A glutamate on a strand, surrounded by other acidic side chains, marked this site on a putative L-shaped tail fiber protein from Prokaryotic dsDNA virus sp. The binder was an antibody Fv. All structures and outcomes here were computed, and binding was never measured.

Target sequence: MSAGYYHFIIEQGATFRHTLTLKDSAGSLVNLTGYTGAEMDLRKNQDDSSEVLTLTTGNSRITLGGSAGTVILEISATDTASLTVGDGVYDLELTDANSKIYRIMEGTYSVRGNTSR

Starting design: VH: DVQLQESGPSLVKPSQTLSLTCSVTGDSVSASSWSWIRKFPGNRLEYMGYVASDGTTNYNPSLKSRISITRDTSKNQYYLDLNSVTTEDTATYYCANLDLDYWGQGTLVTVSA VL: DIVLTQSPATLSVTPGNSVSLSCRASQSVLKNLHWYQQKSHESPRLLIKYASERVSGIPSRFRGRGRGTRFRLSINSVETEDFGMYFCQQSLTQPLTFGGGTKLEIK

Here is the predicted structure of the unmutated complex.
């Protein structure tokens, strides 16, 4: 599974919710029931040693949709309010019960301020 | 500066429902996700479940249909209901945010006839 | 469920010496492993998040490392205030799970 690319826009102070649907090269839904976890790290730069925010299936920020092939991303309003306005990068990794790690997506995001004029 | 405080009875009889309240200050209950955790005698910690910012819930399968986590946004509180308790449910109960970086002080609940 | 196994169960140390605590996960949690301290009659206190990130206000003598299934918490030059229980916790997969704890006690 090769990594895709996508850009997210996050509104500071608002709940962020976005649903991705994963399809293979034949256009069929990717069955996600074999994965036990997912992680997406938001960073200001690819090389930064600290994450701005970590999304996982354990902290409710990622929900895997099994045979529907969906990945739901969610960041609470409290968390988006704490994000610094500006751009960043992310990647998305899945894990399975055999401890194998699959990078399935990468991209950029922007945080927009809630007081813009 | 999020603060959480548990409240409720310290003694519950077997077969009854254990009901606890967590009062939240410094954040809106609807703006974040919130957890219940318990610590048994002998220092074993068990994650019980959460209510998400959108109101959906996720419960530890070990508790199945016995557990309910709800919230009241007007009071800025969320709640634990644990049905059909036994003496094995005797524990210190904590409320916390989902990231588990803010914890209440804990409340000991004893289940005894 | 992801099982976290902590060792040793008890660690006796003279203040001033250094110790290392282990946490092993039954399957990879990537970096999603956190360390807590709990003293008697207190709630758990987060020390290290995401394997190695020290929480603000935690002394630099606490250091975490690891990724995947093997993690360690090091305490350099243990102080008397450090005695108590230490728990690891994973946040990759629900239900969240904790290790069985390591008791750090004065020798």
């Amino acid at each position: 599974m090769s990594a895709g690319y996508y850009h997210f826009i996050i509104e500071q102070g608002a709940t962020f919710r976005h649903t991705l649907t994963l399809k293979d090269s034949a256009g069929s839904l990717v069955n996600l029931t074999g994965y036990t976890g997912a992680e997406m790290d938001l960073r200001k730069n690819q090389d930064d040693s600290s994450e701005v925010l970590t999304l996982t299936t354990g902290n409710s920020r990622i929900t895997l949709g099994g045979s529907a092939g969906t990945v739901i991303l969610e960041i609470s309003a409290t968390d988006t309010a704490s994000l610094t306005v500006g751009d960043g990068v992310y990647d998305l990794e899945l894990t399975d019960a055999n401890s194998k790690i699959y990078r399935i997506m990468e991209g950029t995001y922007s945080v927009r301020g809630n007081t813009s004029r | 500066d999020v603060q959480l405080q548990e409240s409720g009875p310290s003694l519950v009889k077997p077969s009854q429902t254990l009901s606890l309240t967590c009062s939240v200050t410094g954040d809106s209950v609807s703006a974040s996700s919130w957890s219940w955790i318990r610590k048994f005698p002998g220092n074993r910690l068990e994650y019980m479940g959460y209510v998400a910012s959108d109101g959906t819930t996720n419960y530890n399968p070990s508790l199945k249909s016995r557990i309910s986590i709800t919230r009241d946004t007007s009071k800025n509180q969320y709640y634990l209901d644990l049905n059909s308790v036994t003496t094995e449910d005797t524990a210190t109960y904590y409320c916390a945010n989902l990231d588990l970086d803010y914890w209440g002080q804990g409340t000991l609940v004893t289940v005894s006839a | 469920d992801i099982v976290l196994t902590q060792s040793p169960a008890t660690l006796s140390v003279t203040p001033g010496n250094s110790v290392s605590l282990s946490c092993r996960a039954s399957q990879s949690v990537l970096k999603n492993l956190h360390w807590y301290q709990q003293k008697s009659h207190e709630s758990p206190r987060l020390l290290i998040k995401y394997a190695s990130e020290r929480v603000s206000g935690i002394p630099s003598r606490f250091r975490g490392r690891g990724r995947g299934t093997r993690f360690r918490l090091s305490i350099n030059s243990v102080e008397t205030e450090d005695f108590g229980m230490y728990f690891c916790q994973q946040s990759l997969t629900q239900p969240l799970t904790f290790g069985g704890g390591t008791k750090l006690e004065i020798k």

Numbering runs sequentially along each chain, not by an antibody scheme. The glutamate, target E39, formed an acidic patch with D41, E51 and E93, facing CDR-L1. CDR-L3 lay along target T56 to G58, while the heavy chain met target N59 to R61 and the region around T78. Each step began from the best design so far.

In step 1, light L30R/E53Q was predicted to weaken binding. In CDR-L1, light L30 had rested against target E39, T95 and I101. Arginine gave up T95 and formed salt bridges with E39 and E93, but framework residue light R67 lost its own bridge to E93. In CDR-L2, glutamine removed a negative charge near target E51 yet made little contact. The new charge pairs may not have repaid the losses, and the starting design was kept.

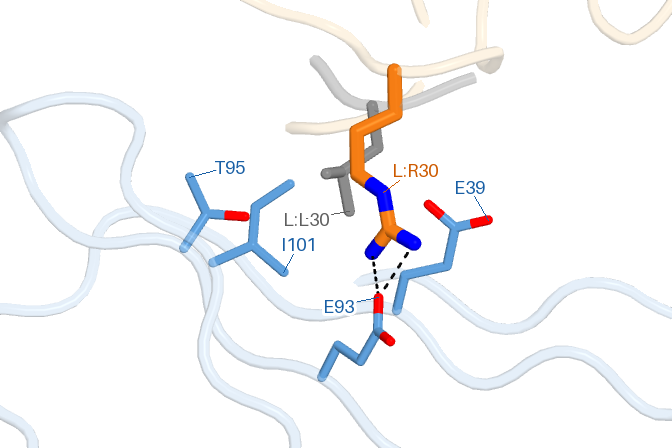
Light L30R beside target E39, E93, T95 and I101, with the old side chain gray, the new one orange and target residues blue. Throughout, dashed lines are the polar contacts of just the one model drawn; the text counts only contacts that most of the models share.

Step 2, heavy A31M/D99E with light E53N/L92H, sharply decreased predicted affinity. Heavy A31 in CDR-H1 had hydrogen bonded through its backbone to target S76 and T78, heavy D99 in CDR-H3 had paired with target R61, and light L92 in CDR-L3 had nestled against target G37, A38, T56 and T95. The variant could not be placed reliably, so no single substitution could be blamed.

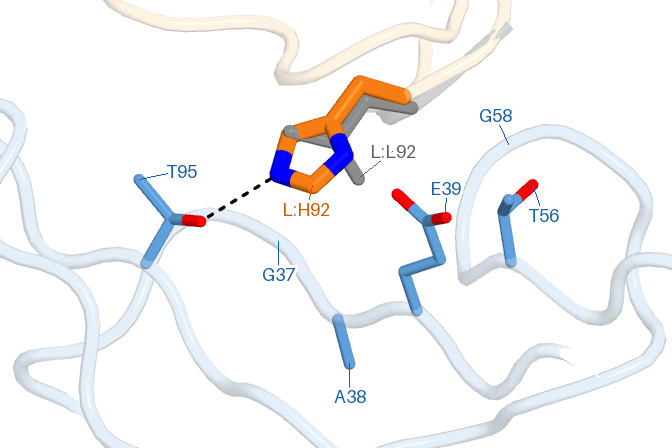
Light L92H among target G37, A38, T56, G58 and T95.

Heavy A31T/Y50G/S53R with light Y50F, step 3, underperformed badly in silico. In CDR-H2, glycine deleted a ring that had leaned on target S60, and arginine put a long side chain where serine had just reached target E74 and S76. Lost packing and crowding were plausible causes, but there was no trustworthy pose to check.

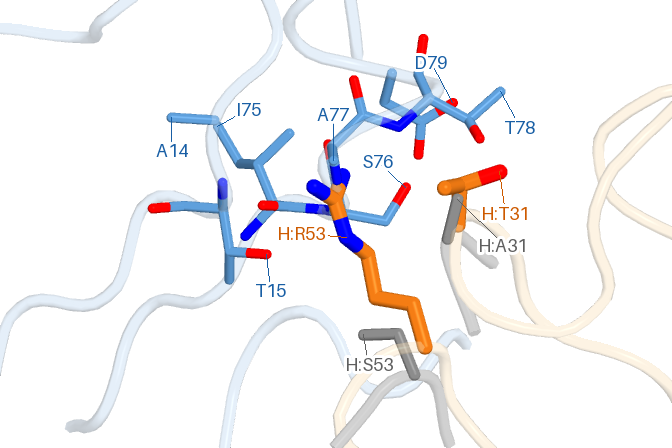
Heavy S53R/A31T laid onto the earlier design's pose, near target T15, S76, A77 and T78.

Step 4 paired heavy A31Q with light T93W and was expected to give a much weaker binder. Both enlarged small residues, and tryptophan removed the CDR-L3 hydroxyl that had bonded to the backbone of target T36. The new contacts were too uncertain to interpret.

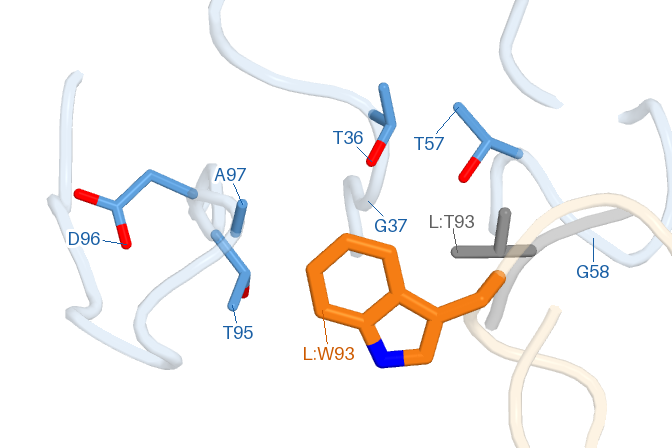
Light T93W near target T36, G37, T57 and G58.

In step 5, heavy S32G/L98P with light E53Q/T93V left predicted affinity about the same. Heavy G32 lost serine's hydrogen bond to target T78, and heavy P98 in CDR-H3 lost leucine's contact with target N59. Meanwhile, light Q53 bonded to target E51, and light V93 traded a hydrogen bond for packing against target T36. Gains and losses may have cancelled, and the starting design stayed.

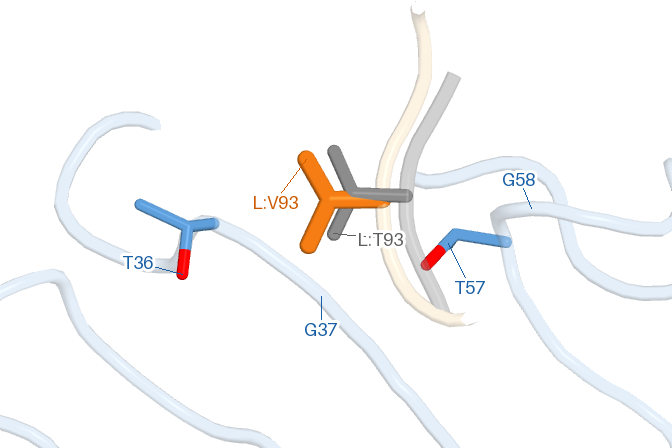
Light T93V beside target T36, G37, T57 and G58.

Step 6, heavy S53V/L98N with light L30R/E53Q, increased predicted affinity. Heavy V53 settled against target S76, which serine had only grazed. Heavy N98 replaced leucine's packing with hydrogen bonds to the target N59 backbone and to S60, a natural role for an amide facing a polar loop. Light R30 again bridged target E39 and E93, light Q53 bonded to target E51, and heavy A31 gained a backbone bond with target A77. Because the light pair alone had underperformed in step 1, the heavy pair apparently made the difference, though its members were not separated. All four substitutions were carried forward.

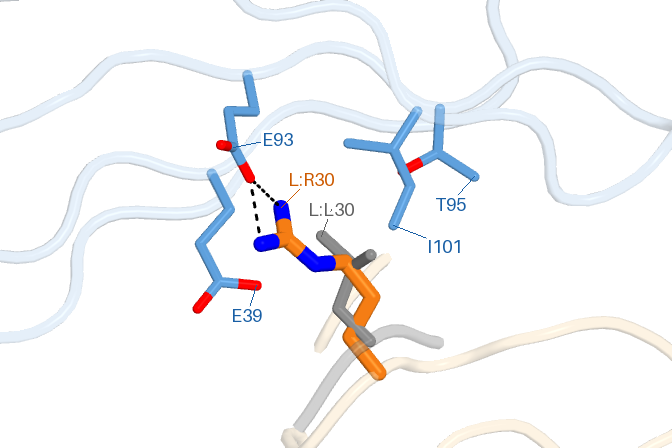
Light L30R facing target E39, E93, T95 and I101.

Heavy A31L with light L96T, step 7, was predicted to weaken binding greatly. Heavy L31 exchanged alanine's backbone bonds with target A77 and T78 for one to T15, suggesting that the larger residue had shifted the pose. In CDR-L3, light T96 hardly reached target G58, where leucine had packed, and light Q94 lost its bond to that glycine. Neither substitution was kept.

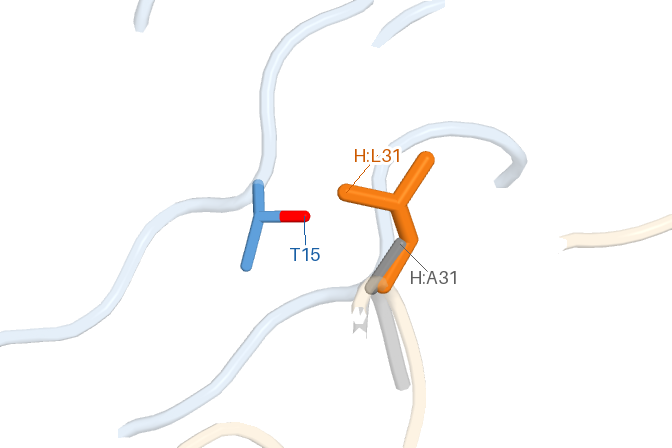
Heavy A31L near target T15, with the old binder laid onto the new pose.

With heavy A31G/N98D in step 8, predicted affinity decreased steeply. Glycine lost the backbone bonds to target A77 and T78, perhaps through added flexibility, so smallness alone seemed insufficient. Aspartate lost asparagine's bonds to target N59 and S60 and brought a negative charge near target D79. Either change could have been costly.

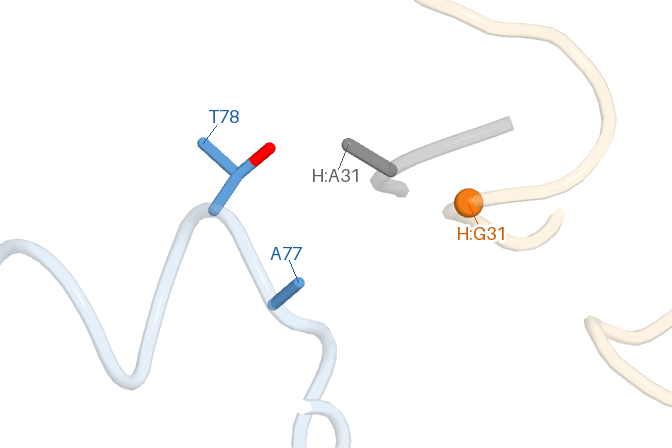
Heavy A31G beside target A77 and T78.

Step 9, light L92F/T93V, outperformed the best design so far in silico. Light L92 had by then been packing only against target T56. Phenylalanine reached G37 and T95 as well, while preserving the backbone bonds to T57 and G58. Light position 93 made only glancing contact before and after. The broad ring, able to lie over a glycine, was the likelier contributor, although it was not tested alone. Both substitutions were carried forward.

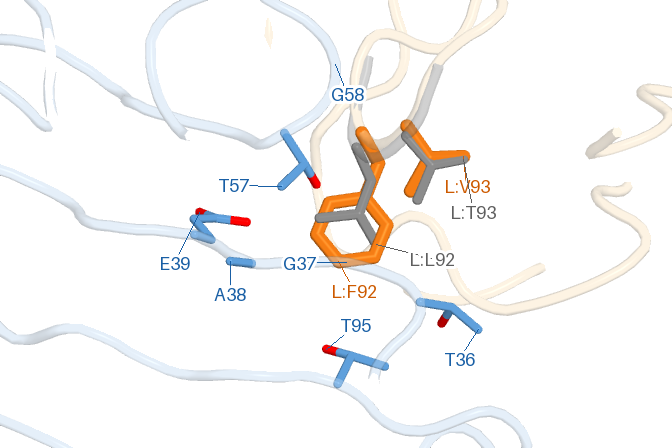
Light L92F/T93V among target T36, G37, T57, G58 and T95.

In step 10, heavy D54N/D99Y was expected to be a far weaker binder. The aspartates had formed salt bridges with target R17 and R61, respectively, despite lying near acidic E74 and D79. Heavy N54 in CDR-H2 made little contact, while heavy Y99 packed and hydrogen bonded against R61 and D79. Contacts with target S76 and T78 also thinned. Relieving repulsion apparently did not make up for these losses.

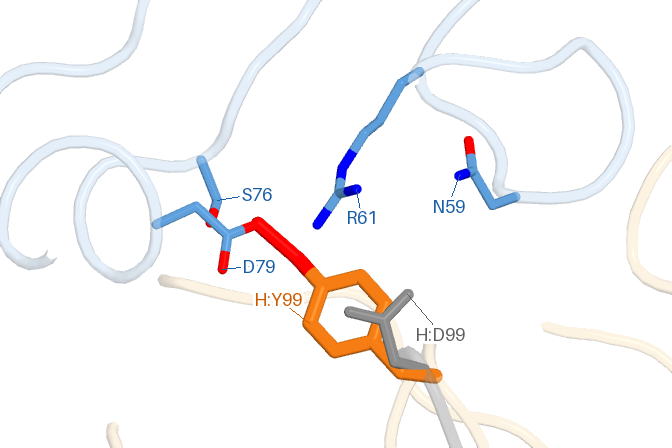
Heavy D99Y beside target N59, R61, S76 and D79.

Heavy Y50F/V53T, step 11, performed about equally in silico and was not adopted. Phenylalanine lay against target S60 as tyrosine had, suggesting that the hydroxyl mattered little. Threonine, similar in shape to valine, retained the packing against target S76 and added a hydrogen bond to E74 without evident benefit.

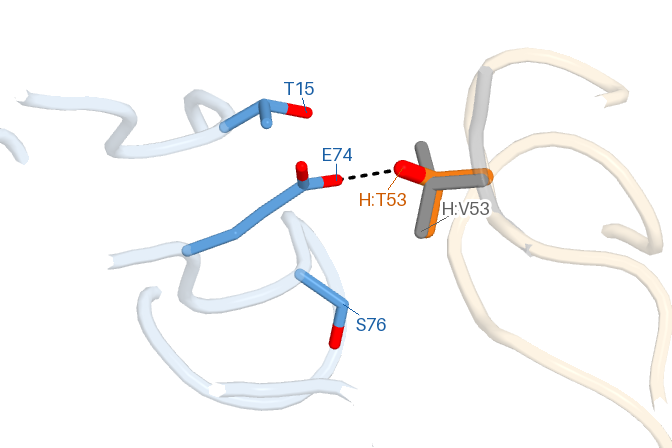
Heavy V53T near target T15, E74 and S76.

Step 12 made light R30K/V93L, and predicted affinity decreased. Arginine had spanned target E39 and E93, whereas lysine bridged only E93 and rested on I101. Neighboring light K31 also lost its bridges to target E39 and D41, while light L93 remained as peripheral as valine. Arginine's broad charged group may have been better suited to reaching both glutamates, though the leucine could not be ruled out.

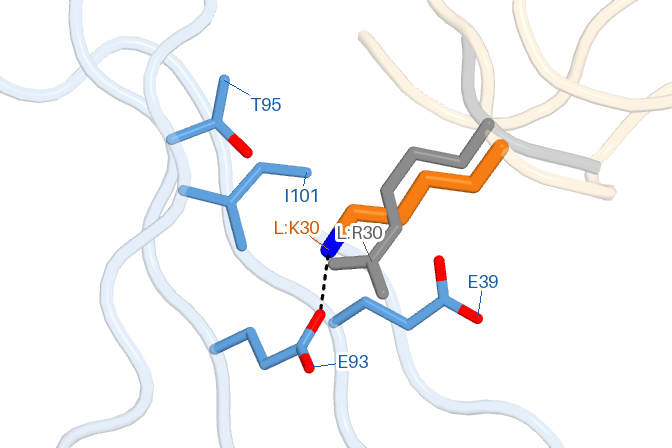
Light R30K facing target E39, E93, T95 and I101.

Light Q27S/Y50F in step 13 was predicted to leave binding essentially unchanged. Light Q27 in CDR-L1 had only brushed target S99, so serine had little to lose. In CDR-L2, phenylalanine maintained tyrosine's contact with target T54. The best design so far stood.

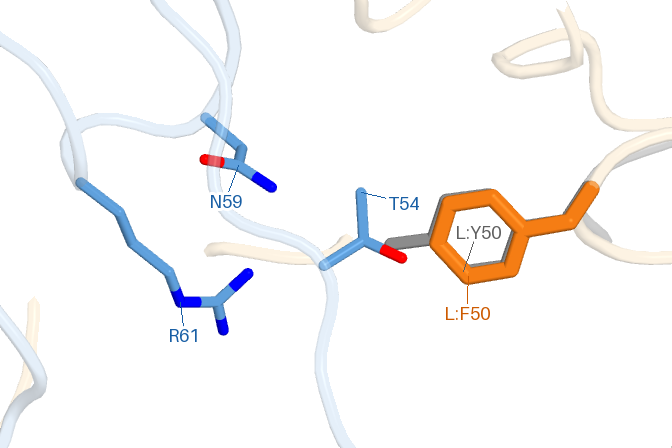
Light Y50F near target T54, N59 and R61.

In step 14, heavy D54Y with light K31N gave roughly the same predicted affinity. Heavy Y54 exchanged the salt bridge to target R17 for packing against T15, R17 and E74, and removed a like charge near E74. Light N31 replaced bridges to target E39, D41 and E51 with a hydrogen bond to E51. Either those bridges were worth less than they appeared, or the tyrosine compensated. The pair was not retained.

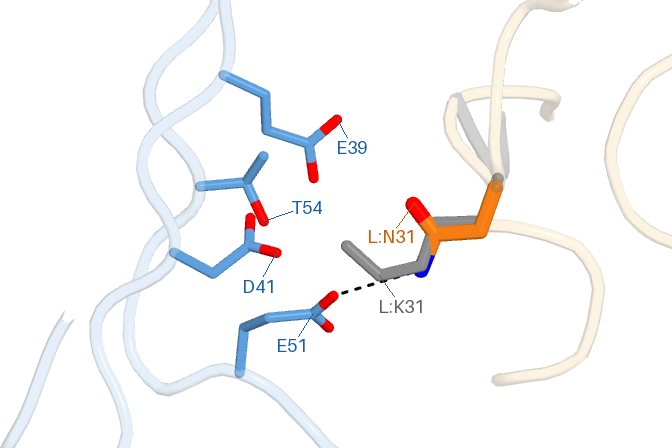
Light K31N among target E39, D41, E51 and T54.

Step 15, heavy Y50L/D99Y with light S28R/K31A, underperformed by a wide margin in silico. It removed the ring against target S60, the charge paired with target R61 and the lysine facing the acidic patch, while adding an arginine near target S99. No dependable pose emerged, leaving the cause unresolved.

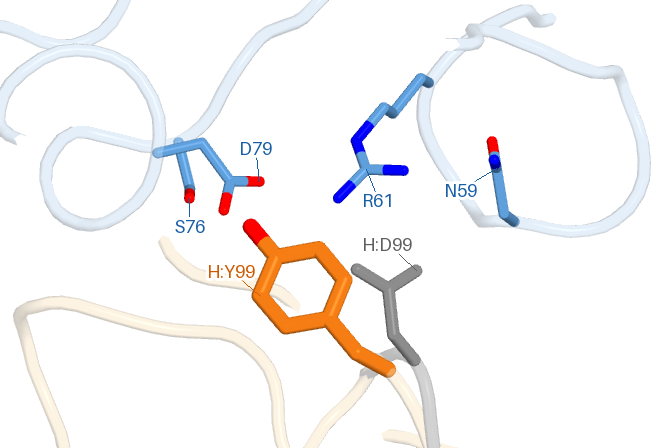
Heavy D99Y laid onto the earlier design's pose, near target N59, R61, S76 and D79.

The best design overall came from step 9 and carried heavy S53V/L98N and light L30R/E53Q/L92F/T93V. It was expected to be a much stronger binder than the starting design, and its interface was modelled with confidence.

Final design: VH: DVQLQESGPSLVKPSQTLSLTCSVTGDSVSASSWSWIRKFPGNRLEYMGYVAVDGTTNYNPSLKSRISITRDTSKNQYYLDLNSVTTEDTATYYCANNDLDYWGQGTLVTVSA VL: DIVLTQSPATLSVTPGNSVSLSCRASQSVRKNLHWYQQKSHESPRLLIKYASQRVSGIPSRFRGRGRGTRFRLSINSVETEDFGMYFCQQSFVQPLTFGGGTKLEIK

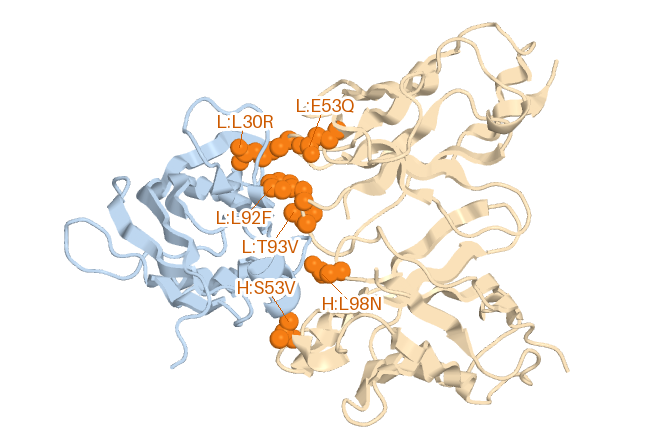
The whole final complex, with the target pale blue, the binder pale orange and side chains that differ from the start as orange spheres.

For this target, the predictions favored a CDR-L3 hydrogen bonded along target T56 to G58, with phenylalanine at light 92 and leucine at light 96 supplying packing. Facing the acidic patch, they favored arginine at light 30 and a neutral amide at light 53, though only alongside the heavy chain changes. Those were a small branched residue at heavy 53 against target S76 and asparagine at heavy 98 for target N59 and S60. Either tyrosine or phenylalanine served at position 50 of each chain, and heavy D54 and light K31 could be replaced together.

The predictions also favored keeping heavy A31, whose backbone held target A77 and T78, and heavy D99, the partner of target R61. Every variant that altered either fared far worse, although each carried other substitutions too. The changes to avoid were therefore added bulk or glycine at heavy 31, loss of aspartate at heavy 99, and probably further negative charge near target D79.